# Tuning a nanobody against a Nudix hydrolase domain-containing protein

The surface that this nanobody covered on its target, a Nudix hydrolase domain-containing protein, was built from strands bearing aromatic and aliphatic side chains, loops rich in charged residues, and an aspartate on a helix. All structures were computed, and every binding outcome was a prediction from a modelled interface rather than a measurement.

Target sequence: MQRITNCVYIKDNQALLLQKPRRDWWVAPGGKMEPGESVRDAVIREYREETGIYVKNPEIKGIFTFIIKDGNDVVSEWMMFTFLATEGDGLMLEESPEGILEWQPVEAIQSLDMAEGDRHILEYVVHGQGVIYGTFTYTKDFELLSYRLDPS

Starting nanobody sequence: DVQLVESGGGLVQPGGSLRLSCAASGRTFRNLVMGWFRQAPGKAREFVVAISPSGRTDDAVSLEGRFTISRDNAKNTVYLQINSLRPEDTAVYYCASATFLNPYFPYTESDFDYWGQGTLVTVSS

Co-folded model of the target and the binder:
């Protein structure tokens, strides 16, 4: 099962987000875990690779399962571990190899184009308390079919 | 379960165009994500473009939209149209299939399940 980490980095009431070029979707920077990494080590490494920033003391905020269905058949499944950070060192890359990095006002996040499941995730990560758990079910074209959130 | 056979490679002039085909044998073709990779001499195999069962396409950012994928589900065939060919496009082009690709991350070889043998495209310098 594939494992993915990402992080919302908030500074001065702004979140650093990445716009993916093909769909113009905004995402929290992150990526695939490598063998032998903890989720915390993976998110710190991936975040630096995509943004140039060393996030400090990232806090786990969400643990999610993603399911892709084709009719009634499950055709893919992965986990995502979403962190929040408010401290970081280093200089932001002028261009990420993955897309366009931009600081977005926290209050503007919900109006950005994104996968619909991410809208729920980012709302909780930015404004919620504790760790949230959830499952998101999508079509193969990444259209949200259903979701469930289980607050702590 | 799926066999993929590429065709249409050859020698072309800079600025020219070429259409590659990939014939799939398998009853589930219409449910697969289909894609193209390429491998230039001495380089790693790199993602070019993919198409979902419903026709949504994803292409590599660096290729500037010169590569267009299409599919014909009745013929179990996927196509790659390459326009404005450059010498750096010289590579072996591979057809590949997957059940699902995560659109948030770069696509790599490990994301694809079945592969063709490749067809060589040479752009004269």
């Amino acid at each position: 099962m594939q494992r993915i980490t990402n992080c919302v980095y908030i500074k001065d009431n702004q979140a650093l987000l990445l716009q993916k070029p093909r769909r113009d979707w905004w995402v929290a920077p992150g990526g695939k875990m490598e063998p032998g990494e903890s989720v915390r080590d993976a998110v710190i490494r991936e975040y630096r690779e995509e943004t140039g920033i060393y996030v400090k003391n990232p806090e786990i905020k969400g643990i999610f399962t993603f399911i892709i269905k084709d009719g009634n058949d499950v055709v893919s499944e992965w986990m995502m571990f979403t962190f929040l950070a408010t401290e970081g060192d280093g200089l932001m890359l002028e261009e990420s190899p993955e897309g366009i990095l931009e600081w977005q006002p926290v209050e503007a996040i919900q109006s950005l184009d994104m996968a619909e499941g991410d809208r729920h995730i980012l709302e909780y990560v930015v404004h919620g308390q504790g760790v949230i758990y959830g499952t998101f079910t999508y079509t193969k074209d990444f259209e949200l079919l259903s979701y469930r959130l289980d607050p702590s | 379960d799926v066999q993929l056979v590429e065709s249409g490679g050859g020698l072309v002039q800079p600025g020219g165009s070429l259409r590659l085909s990939c014939a799939a044998s398998g009853r589930t073709f219409r449910n697969l994500v289909m894609g193209w990779f390429r491998q230039a001499p001495g380089k790693a195999r790199e993602f070019v473009v993919a198409i979902s069962p419903s026709g949504r396409t994803d292409d590599a950012v660096s290729l500037e939209g010169r590569f267009t994928i299409s599919r014909d589900n009745a013929k179990n065939t996927v196509y790659l149209q390459i326009n404005s060919l450059r010498p750096e496009d010289t590579a072996v082009y591979y057809c590949a299939s997957a059940t699902f690709l995560n659109p948030y991350f770069p696509y790599t070889e490990s994301d694809f399940d079945y592969w063709g043998q490749g067809t060589l495209v040479t752009v004269s310098s």

Numbering ran sequentially along each chain, without an antibody scheme. In the starting model, the nanobody's third binding loop, CDR3, supplied most of the contact. Its Phe100 lay against target Ile68, Ser76, Trp78 and Phe142, and its Tyr104 hydrogen-bonded to target Asp118. CDR2 met target Arg22, Arg23 and Asp141. Each design mutated the best nanobody so far, called the current lead.

## 1. p.Arg30Ser and p.Phe105Val

With the starting nanobody as the baseline, p.Arg30Ser plus p.Phe105Val greatly raised predicted affinity. Position 30 had no stable target contact before or after. Val105 kept the phenylalanine's contacts with target Ile4 and Gly31 and added target Lys32.

Nearby, binder Asn102 gained a hydrogen bond to target Gln2, and binder Tyr104 reached target Ile4 while losing a backbone hydrogen bond to target Lys20. Target Arg22 lost its salt bridge with binder Asp58 and lay against binder Asp59 instead. The smaller valine may have let CDR3 settle better, although neither mutation was tested alone. This design became the current lead.

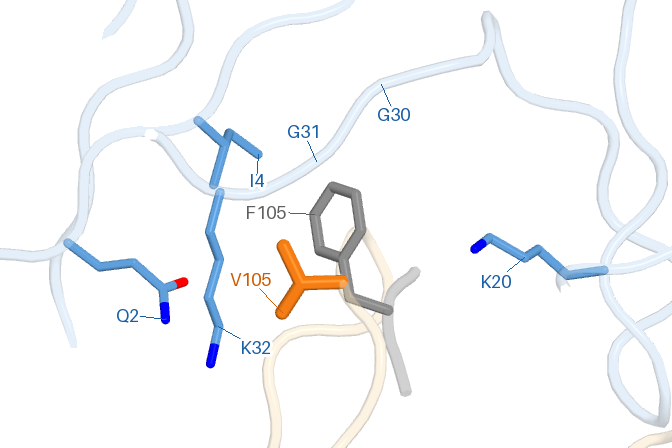
The p.Phe105Val site, with the old side chain in gray, the new one in orange, and target residues including Ile4, Gly31 and Lys32 in blue. Throughout, dashed lines are the polar contacts of just the one model drawn; some don't hold up in repeat predictions, and the text doesn't count them.

## 2. p.Asp58Asn and p.Thr108Ser

Introducing p.Asp58Asn and p.Thr108Ser lowered predicted binding. CDR2 residue 58 only grazed target Pro21 and Arg22 in either form, while shortening CDR3 residue 108 removed a faint contact with target Lys32. These small differences did not clearly explain the loss, and the lead stood.

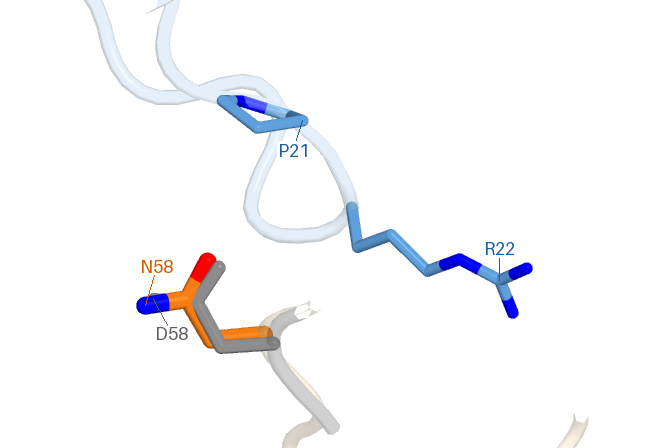
The p.Asp58Asn mutation beside target Pro21 and Arg22.

## 3. p.Pro53Ser

For the p.Pro53Ser variant, modelled binding improved. The CDR2 proline had no persistent target contact, and serine merely brushed target Lys140. Releasing proline's backbone constraint may have helped the loop, since so light a touch explained little. Ser53 joined the current lead.

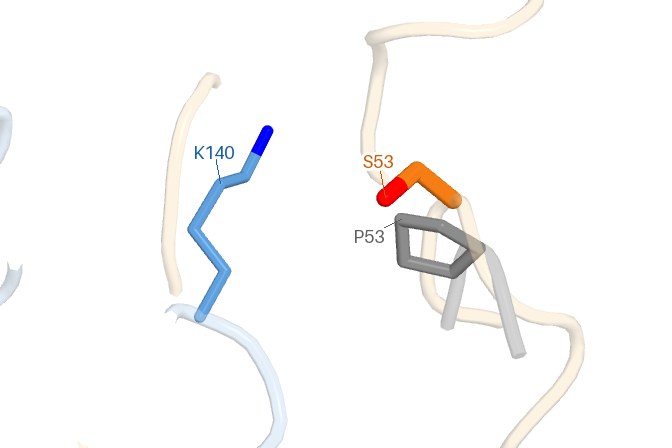
The p.Pro53Ser mutation near target Lys140.

## 4. p.Pro106Lys

Where p.Pro106Lys was made, predicted affinity climbed. Both residues rested against target Glu98 from CDR3, and a positive charge plausibly suited that acidic neighbor, although no salt bridge appeared. Binder Pro103 gained contact with target Trp78 and binder Asp111 hydrogen-bonded to target Gln2, while binder Val105 left target Gly31. Lys106 was carried forward.

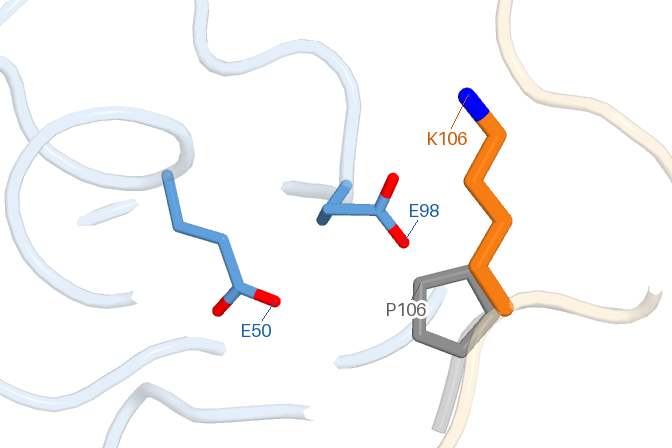
The p.Pro106Lys mutation with target Glu50 and Glu98.

## 5. p.Asn102Leu and p.Tyr104Ile

Against the current lead, p.Asn102Leu plus p.Tyr104Ile sharply lowered predicted affinity. Binder Tyr104 had nestled among target Ile4, Val27, Phe66, Trp78, Met80 and Phe142 while hydrogen-bonding to target Asp118. Isoleucine retained only target Val27. Binder Leu102 touched target Ile4 and Trp78 but lost the hydrogen bond to target Gln2. Hydrophobicity apparently could not replace reach and polar pairing, and both mutations were dropped.

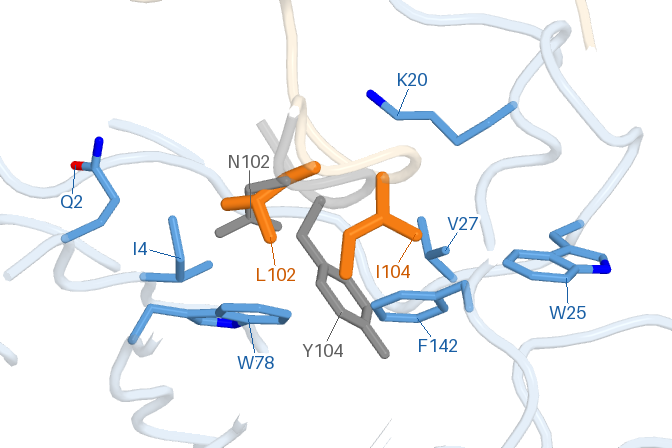
The p.Tyr104Ile and p.Asn102Leu mutations amid target residues including Gln2, Ile4, Val27 and Trp78.

## 6. p.Asp59Val and p.Asp111Gly

Introducing p.Asp59Val and p.Asp111Gly weakened computed binding. In CDR2, Val59 lost the salt bridge to target Arg22. In CDR3, Gly111 gave up a salt bridge to target Lys32 and a hydrogen bond to target Gln2. Binder Thr108 also lost its hydrogen bond to that lysine. A new salt bridge from binder Lys106 to target Glu49 seemingly could not compensate, so the lead was retained.

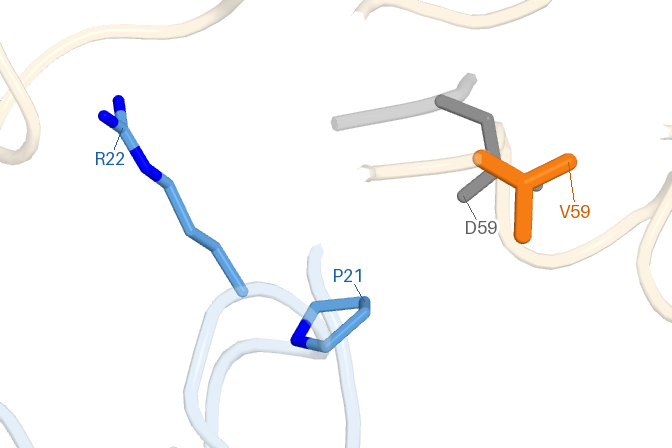
The p.Asp59Val mutation beside target Pro21 and Arg22.

## 7. p.Ser53Pro and p.Asp58Trp

For the variant with p.Ser53Pro and p.Asp58Trp, predicted binding stayed about the same. Restoring proline removed the light touch on target Lys140, while binder Trp58 leaned on target Arg22. Aromatic rings pair well with arginine, so this contact might have offset the loss of serine. Neither mutation was kept.

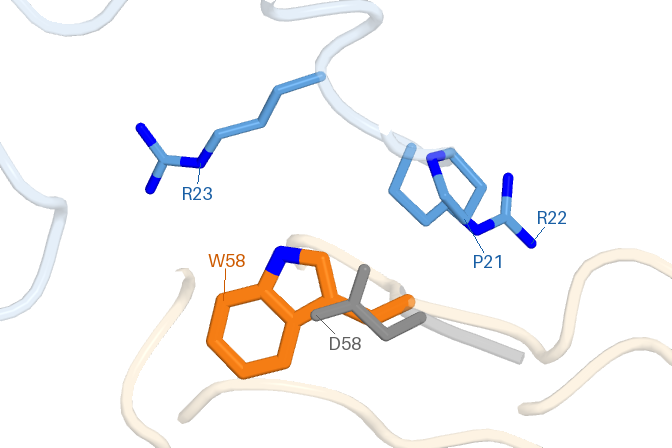
The p.Asp58Trp mutation with target Pro21, Arg22 and Arg23.

## 8. p.Phe100Trp and p.Tyr104Phe

Where p.Phe100Trp and p.Tyr104Phe were made, modelled affinity fell. Binder Trp100 kept the phenylalanine's partners and added a hydrogen bond to the backbone of target Lys140. Binder Phe104, lacking the hydroxyl, lost the bond to target Asp118 and contact with target Ile4, Phe66, Trp78 and Met80, though it gained target Trp25 and a backbone hydrogen bond to target Lys20. The hydroxyl may have held the ring in place, but the paired mutation left the cause uncertain. The lead did not change.

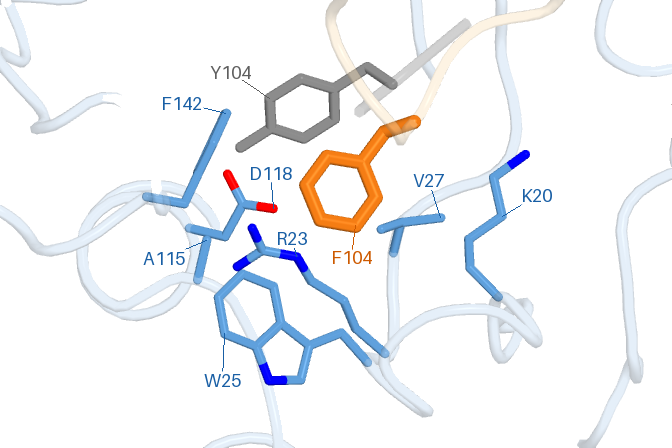
The p.Tyr104Phe mutation among target residues including Trp25, Val27, Asp118 and Phe142.

## 9. p.Pro103Asp

Relative to the current lead, p.Pro103Asp greatly reduced predicted affinity. The CDR3 proline had sat against target Trp25, Trp78 and Phe142. Aspartate instead engaged target Lys20 and formed a salt bridge with target Arg23. The nanobody shifted, breaking hydrogen bonds from its Asn31 and Ser54 to target Lys140 and Asp141, respectively. A carboxylate probably suited the aromatic patch poorly, and it was discarded.

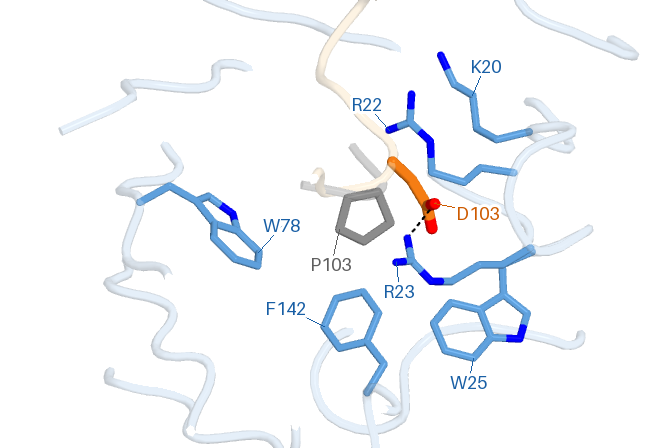
The p.Pro103Asp mutation with target residues including Arg23, Trp25, Trp78 and Phe142.

## 10. p.Tyr104Val

Introducing p.Tyr104Val severely lowered predicted binding. Valine only skimmed target Lys20, Arg22 and Val27, and seemed too short to fill the tyrosine's site, with no way to replace the hydrogen bond to target Asp118. Binder Thr99 and Pro103 also lost contact with target Val75 and Trp78, respectively. The lead kept its tyrosine.

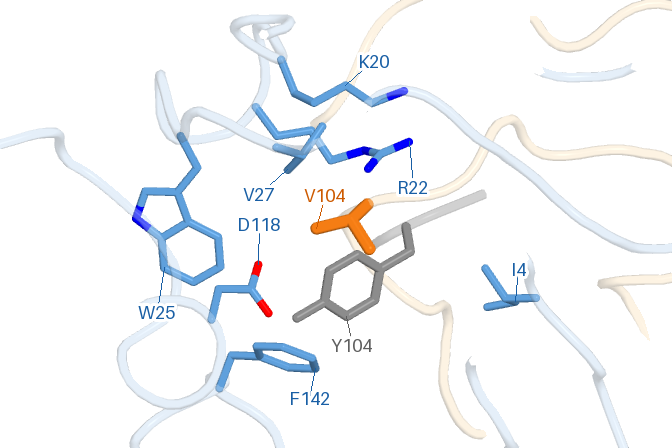
The p.Tyr104Val mutation with target residues including Lys20, Arg22, Val27 and Asp118.

## 11. p.Ser54Phe and p.Asn102Asp

For the variant with p.Ser54Phe and p.Asn102Asp, predicted binding deteriorated steeply. In the lead, binder Ser54 hydrogen-bonded to target Asp141, and binder Asn102 bonded to target Gln2 while touching target Trp78. The mutant could not be placed reliably on the target, so its contacts were unknown. Added bulk in CDR2 or a charge beside the tryptophan could each have hurt. Both mutations were set aside.

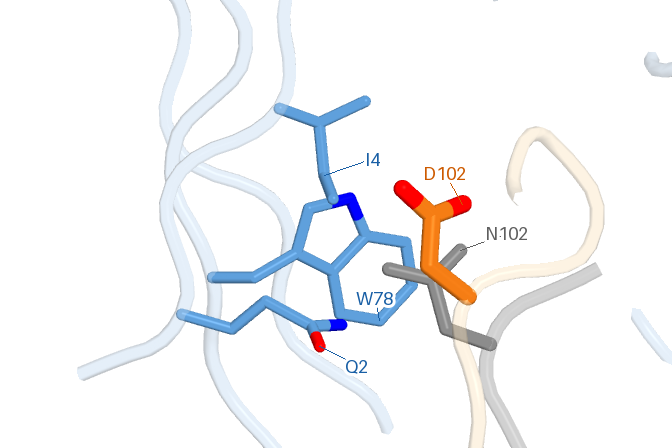
The p.Asn102Asp mutation with target Gln2, Ile4 and Trp78.

## 12. p.Tyr104Glu

Where p.Tyr104Glu was made, computed affinity plunged. Of the tyrosine's hydrophobic partners, glutamate kept only target Phe142, and it brought a negative charge close to target Asp118. Lost packing and charge repulsion likely acted together, and the mutation was rejected.

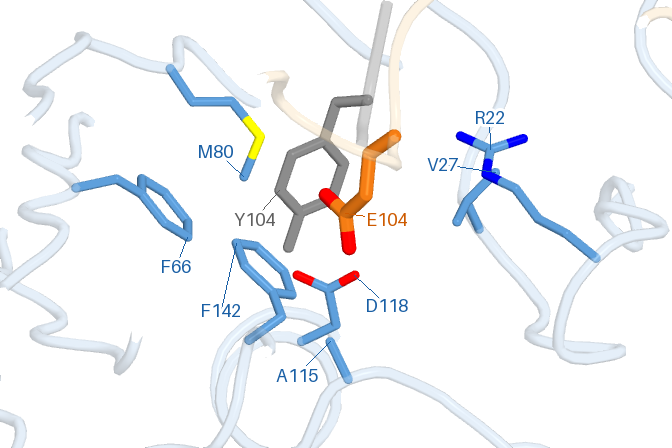
The p.Tyr104Glu mutation among target residues including Phe66, Met80, Asp118 and Phe142.

## 13. p.Asn102Tyr and p.Ser110Phe

With the current lead as the baseline, p.Asn102Tyr plus p.Ser110Phe greatly lowered predicted affinity. Large rings replaced two small CDR3 residues, the asparagine that bonded to target Gln2 and a serine that lightly touched target Lys32. No trustworthy arrangement of the complex emerged, leaving crowding as only a possible explanation. The lead stood.

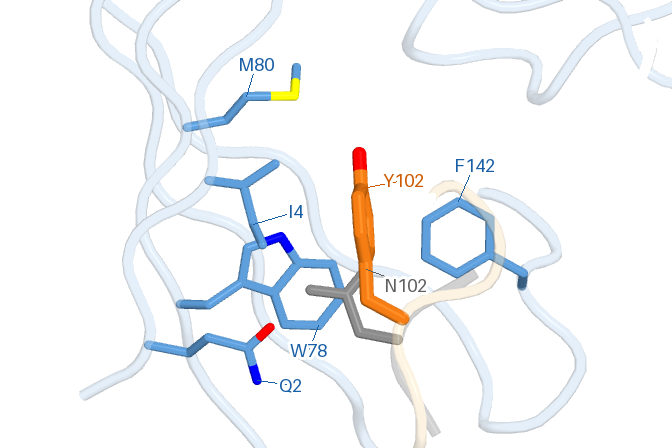
The p.Asn102Tyr mutation with target residues including Gln2, Trp78 and Met80.

## 14. p.Asp59Trp

Introducing p.Asp59Trp left predicted binding essentially intact. The CDR2 tryptophan gave up the salt bridge to target Arg22 and scarcely reached target Pro21, while binder Tyr104 lost target Val27. That salt bridge therefore looked dispensable, hinting that the loss in design 6 owed more to removing binder Asp111. The lead kept Asp59.

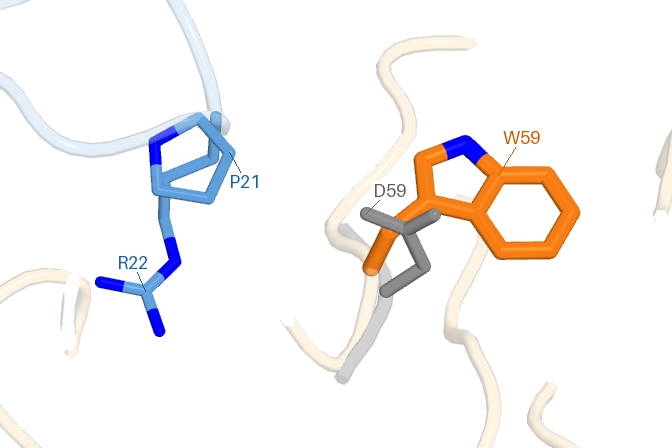
The p.Asp59Trp mutation beside target Pro21 and Arg22.

## 15. p.Asn102Phe and p.Thr108Asn

For the variant with p.Asn102Phe and p.Thr108Asn, modelled binding worsened drastically. Binder Phe102 contacted target Ile4, Trp78 and Phe142 but lost the hydrogen bond to target Gln2, and binder Asn108 lost the one to target Lys32. Binder Thr99, Pro103 and Tyr104 all shed some packing, suggesting that the new ring competed with its own loop for space. Neither mutation was carried forward.

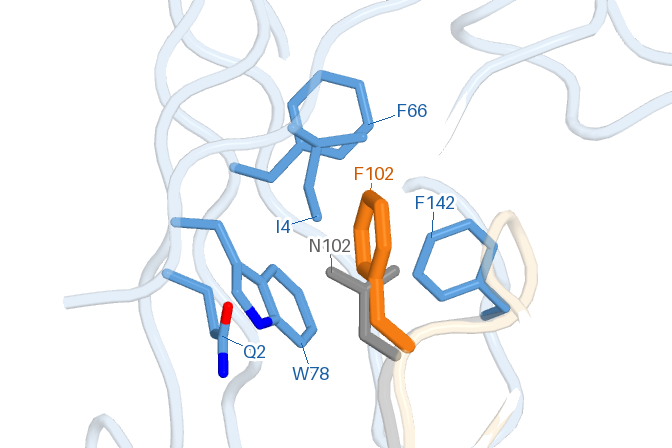
The p.Asn102Phe mutation among target residues including Gln2, Ile4, Trp78 and Phe142.

## 16. p.Ser54Lys

Where p.Ser54Lys was made, predicted affinity declined. In CDR2, lysine replaced serine's hydrogen bond to target Asp141 with packing and a salt bridge. The contacts alone did not explain the decline, though desolvating and ordering a long charged side chain can cost more than an ion pair returns. The lead kept Ser54.

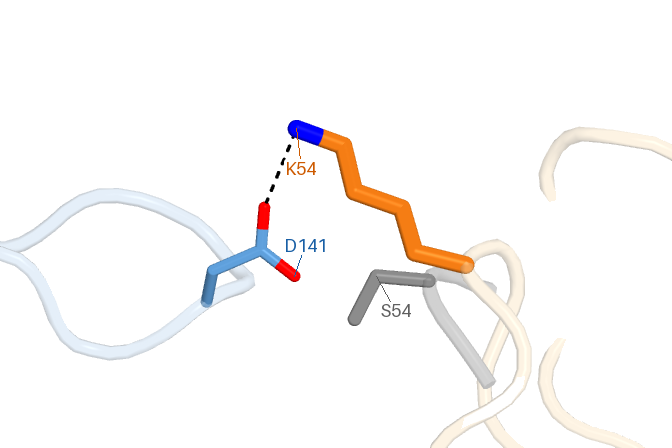
The p.Ser54Lys mutation next to target Asp141.

## 17. p.Arg56His and p.Pro103Tyr

Compared with the current lead, p.Arg56His plus p.Pro103Tyr held predicted affinity near baseline. In CDR2, His56 stayed against target Arg23 without the former pairing of like charges. Binder Tyr103 kept target Trp25 and Phe142, lost target Trp78, and added target Arg22, Val27 and Ala115. New backbone hydrogen bonds formed, but binder Asp59, Thr108 and Asp111 lost polar contacts. Gains and losses may have cancelled, and the lead was unchanged.

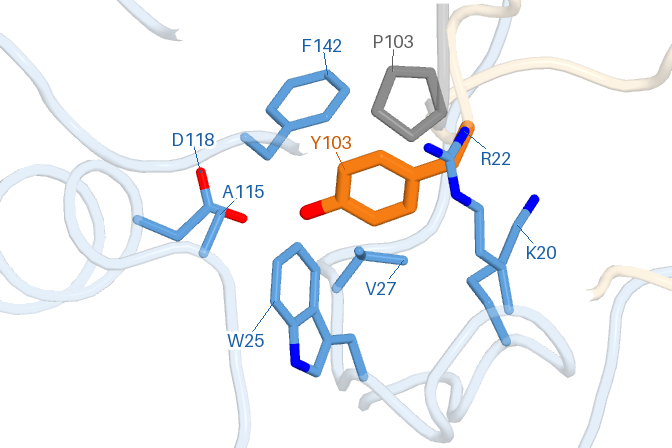
The p.Pro103Tyr mutation with target residues including Arg22, Trp25, Val27 and Phe142.

## 18. p.Thr57Met and p.Asp59Trp

Introducing p.Thr57Met and p.Asp59Trp left computed binding much as it was. CDR2 residue 57 made only glancing contact with target Arg22 either way. Binder Trp59 lay against that arginine without a salt bridge, again suggesting a tolerant part of the interface. Neither mutation was adopted.

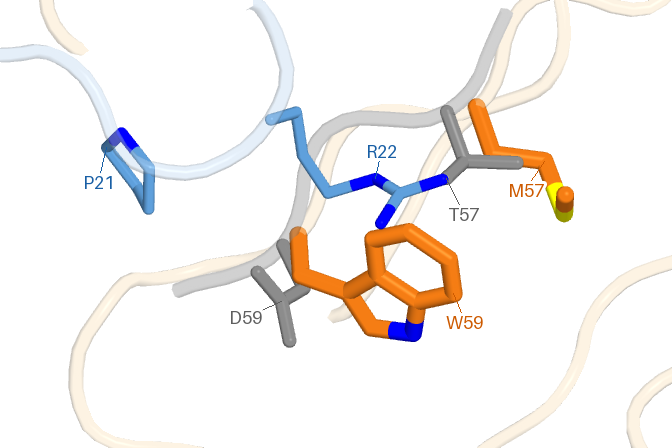
The p.Asp59Trp and p.Thr57Met mutations beside target Pro21 and Arg22.

## The final lead and what the target favored

Design 4 was the best overall, carrying p.Arg30Ser, p.Pro53Ser, p.Phe105Val and p.Pro106Lys. Its predicted binding was far better than the starting nanobody's, with moderate confidence in the modelled interface.

Final nanobody sequence: DVQLVESGGGLVQPGGSLRLSCAASGRTFSNLVMGWFRQAPGKAREFVVAISSSGRTDDAVSLEGRFTISRDNAKNTVYLQINSLRPEDTAVYYCASATFLNPYVKYTESDFDYWGQGTLVTVSS

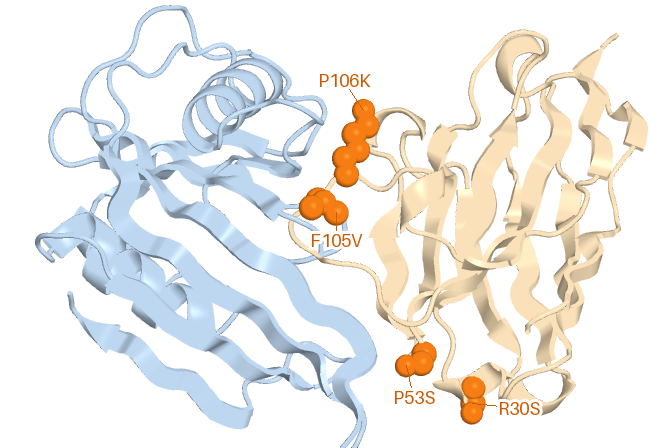
The whole final complex, with the target in pale blue, the nanobody in pale orange, and side chains that differ from the start as orange spheres.

The predictions favored an interface centered on CDR3, above all on binder Tyr104, whose ring occupied a hydrophobic site while its hydroxyl reached target Asp118. Around it, they favored an aromatic residue at binder position 100, an uncharged ring at 103, and lysine at 106 near target Glu98. Binder Val105 and the polar Asn102, Thr108 and Asp111 also appeared preferable, although that evidence came only from paired mutations. In CDR2, serine was favored at 53 and 54, while 59 tolerated the loss of its charge.

The predictions argued against aliphatic or acidic residues at binder position 104, an acid at 103, and large side chains at 54. Every design that replaced binder Asn102 also fared far worse. A new salt bridge was no guarantee of better predicted binding, and the favored designs kept the packing and hydrogen bonds at the center of CDR3 largely intact.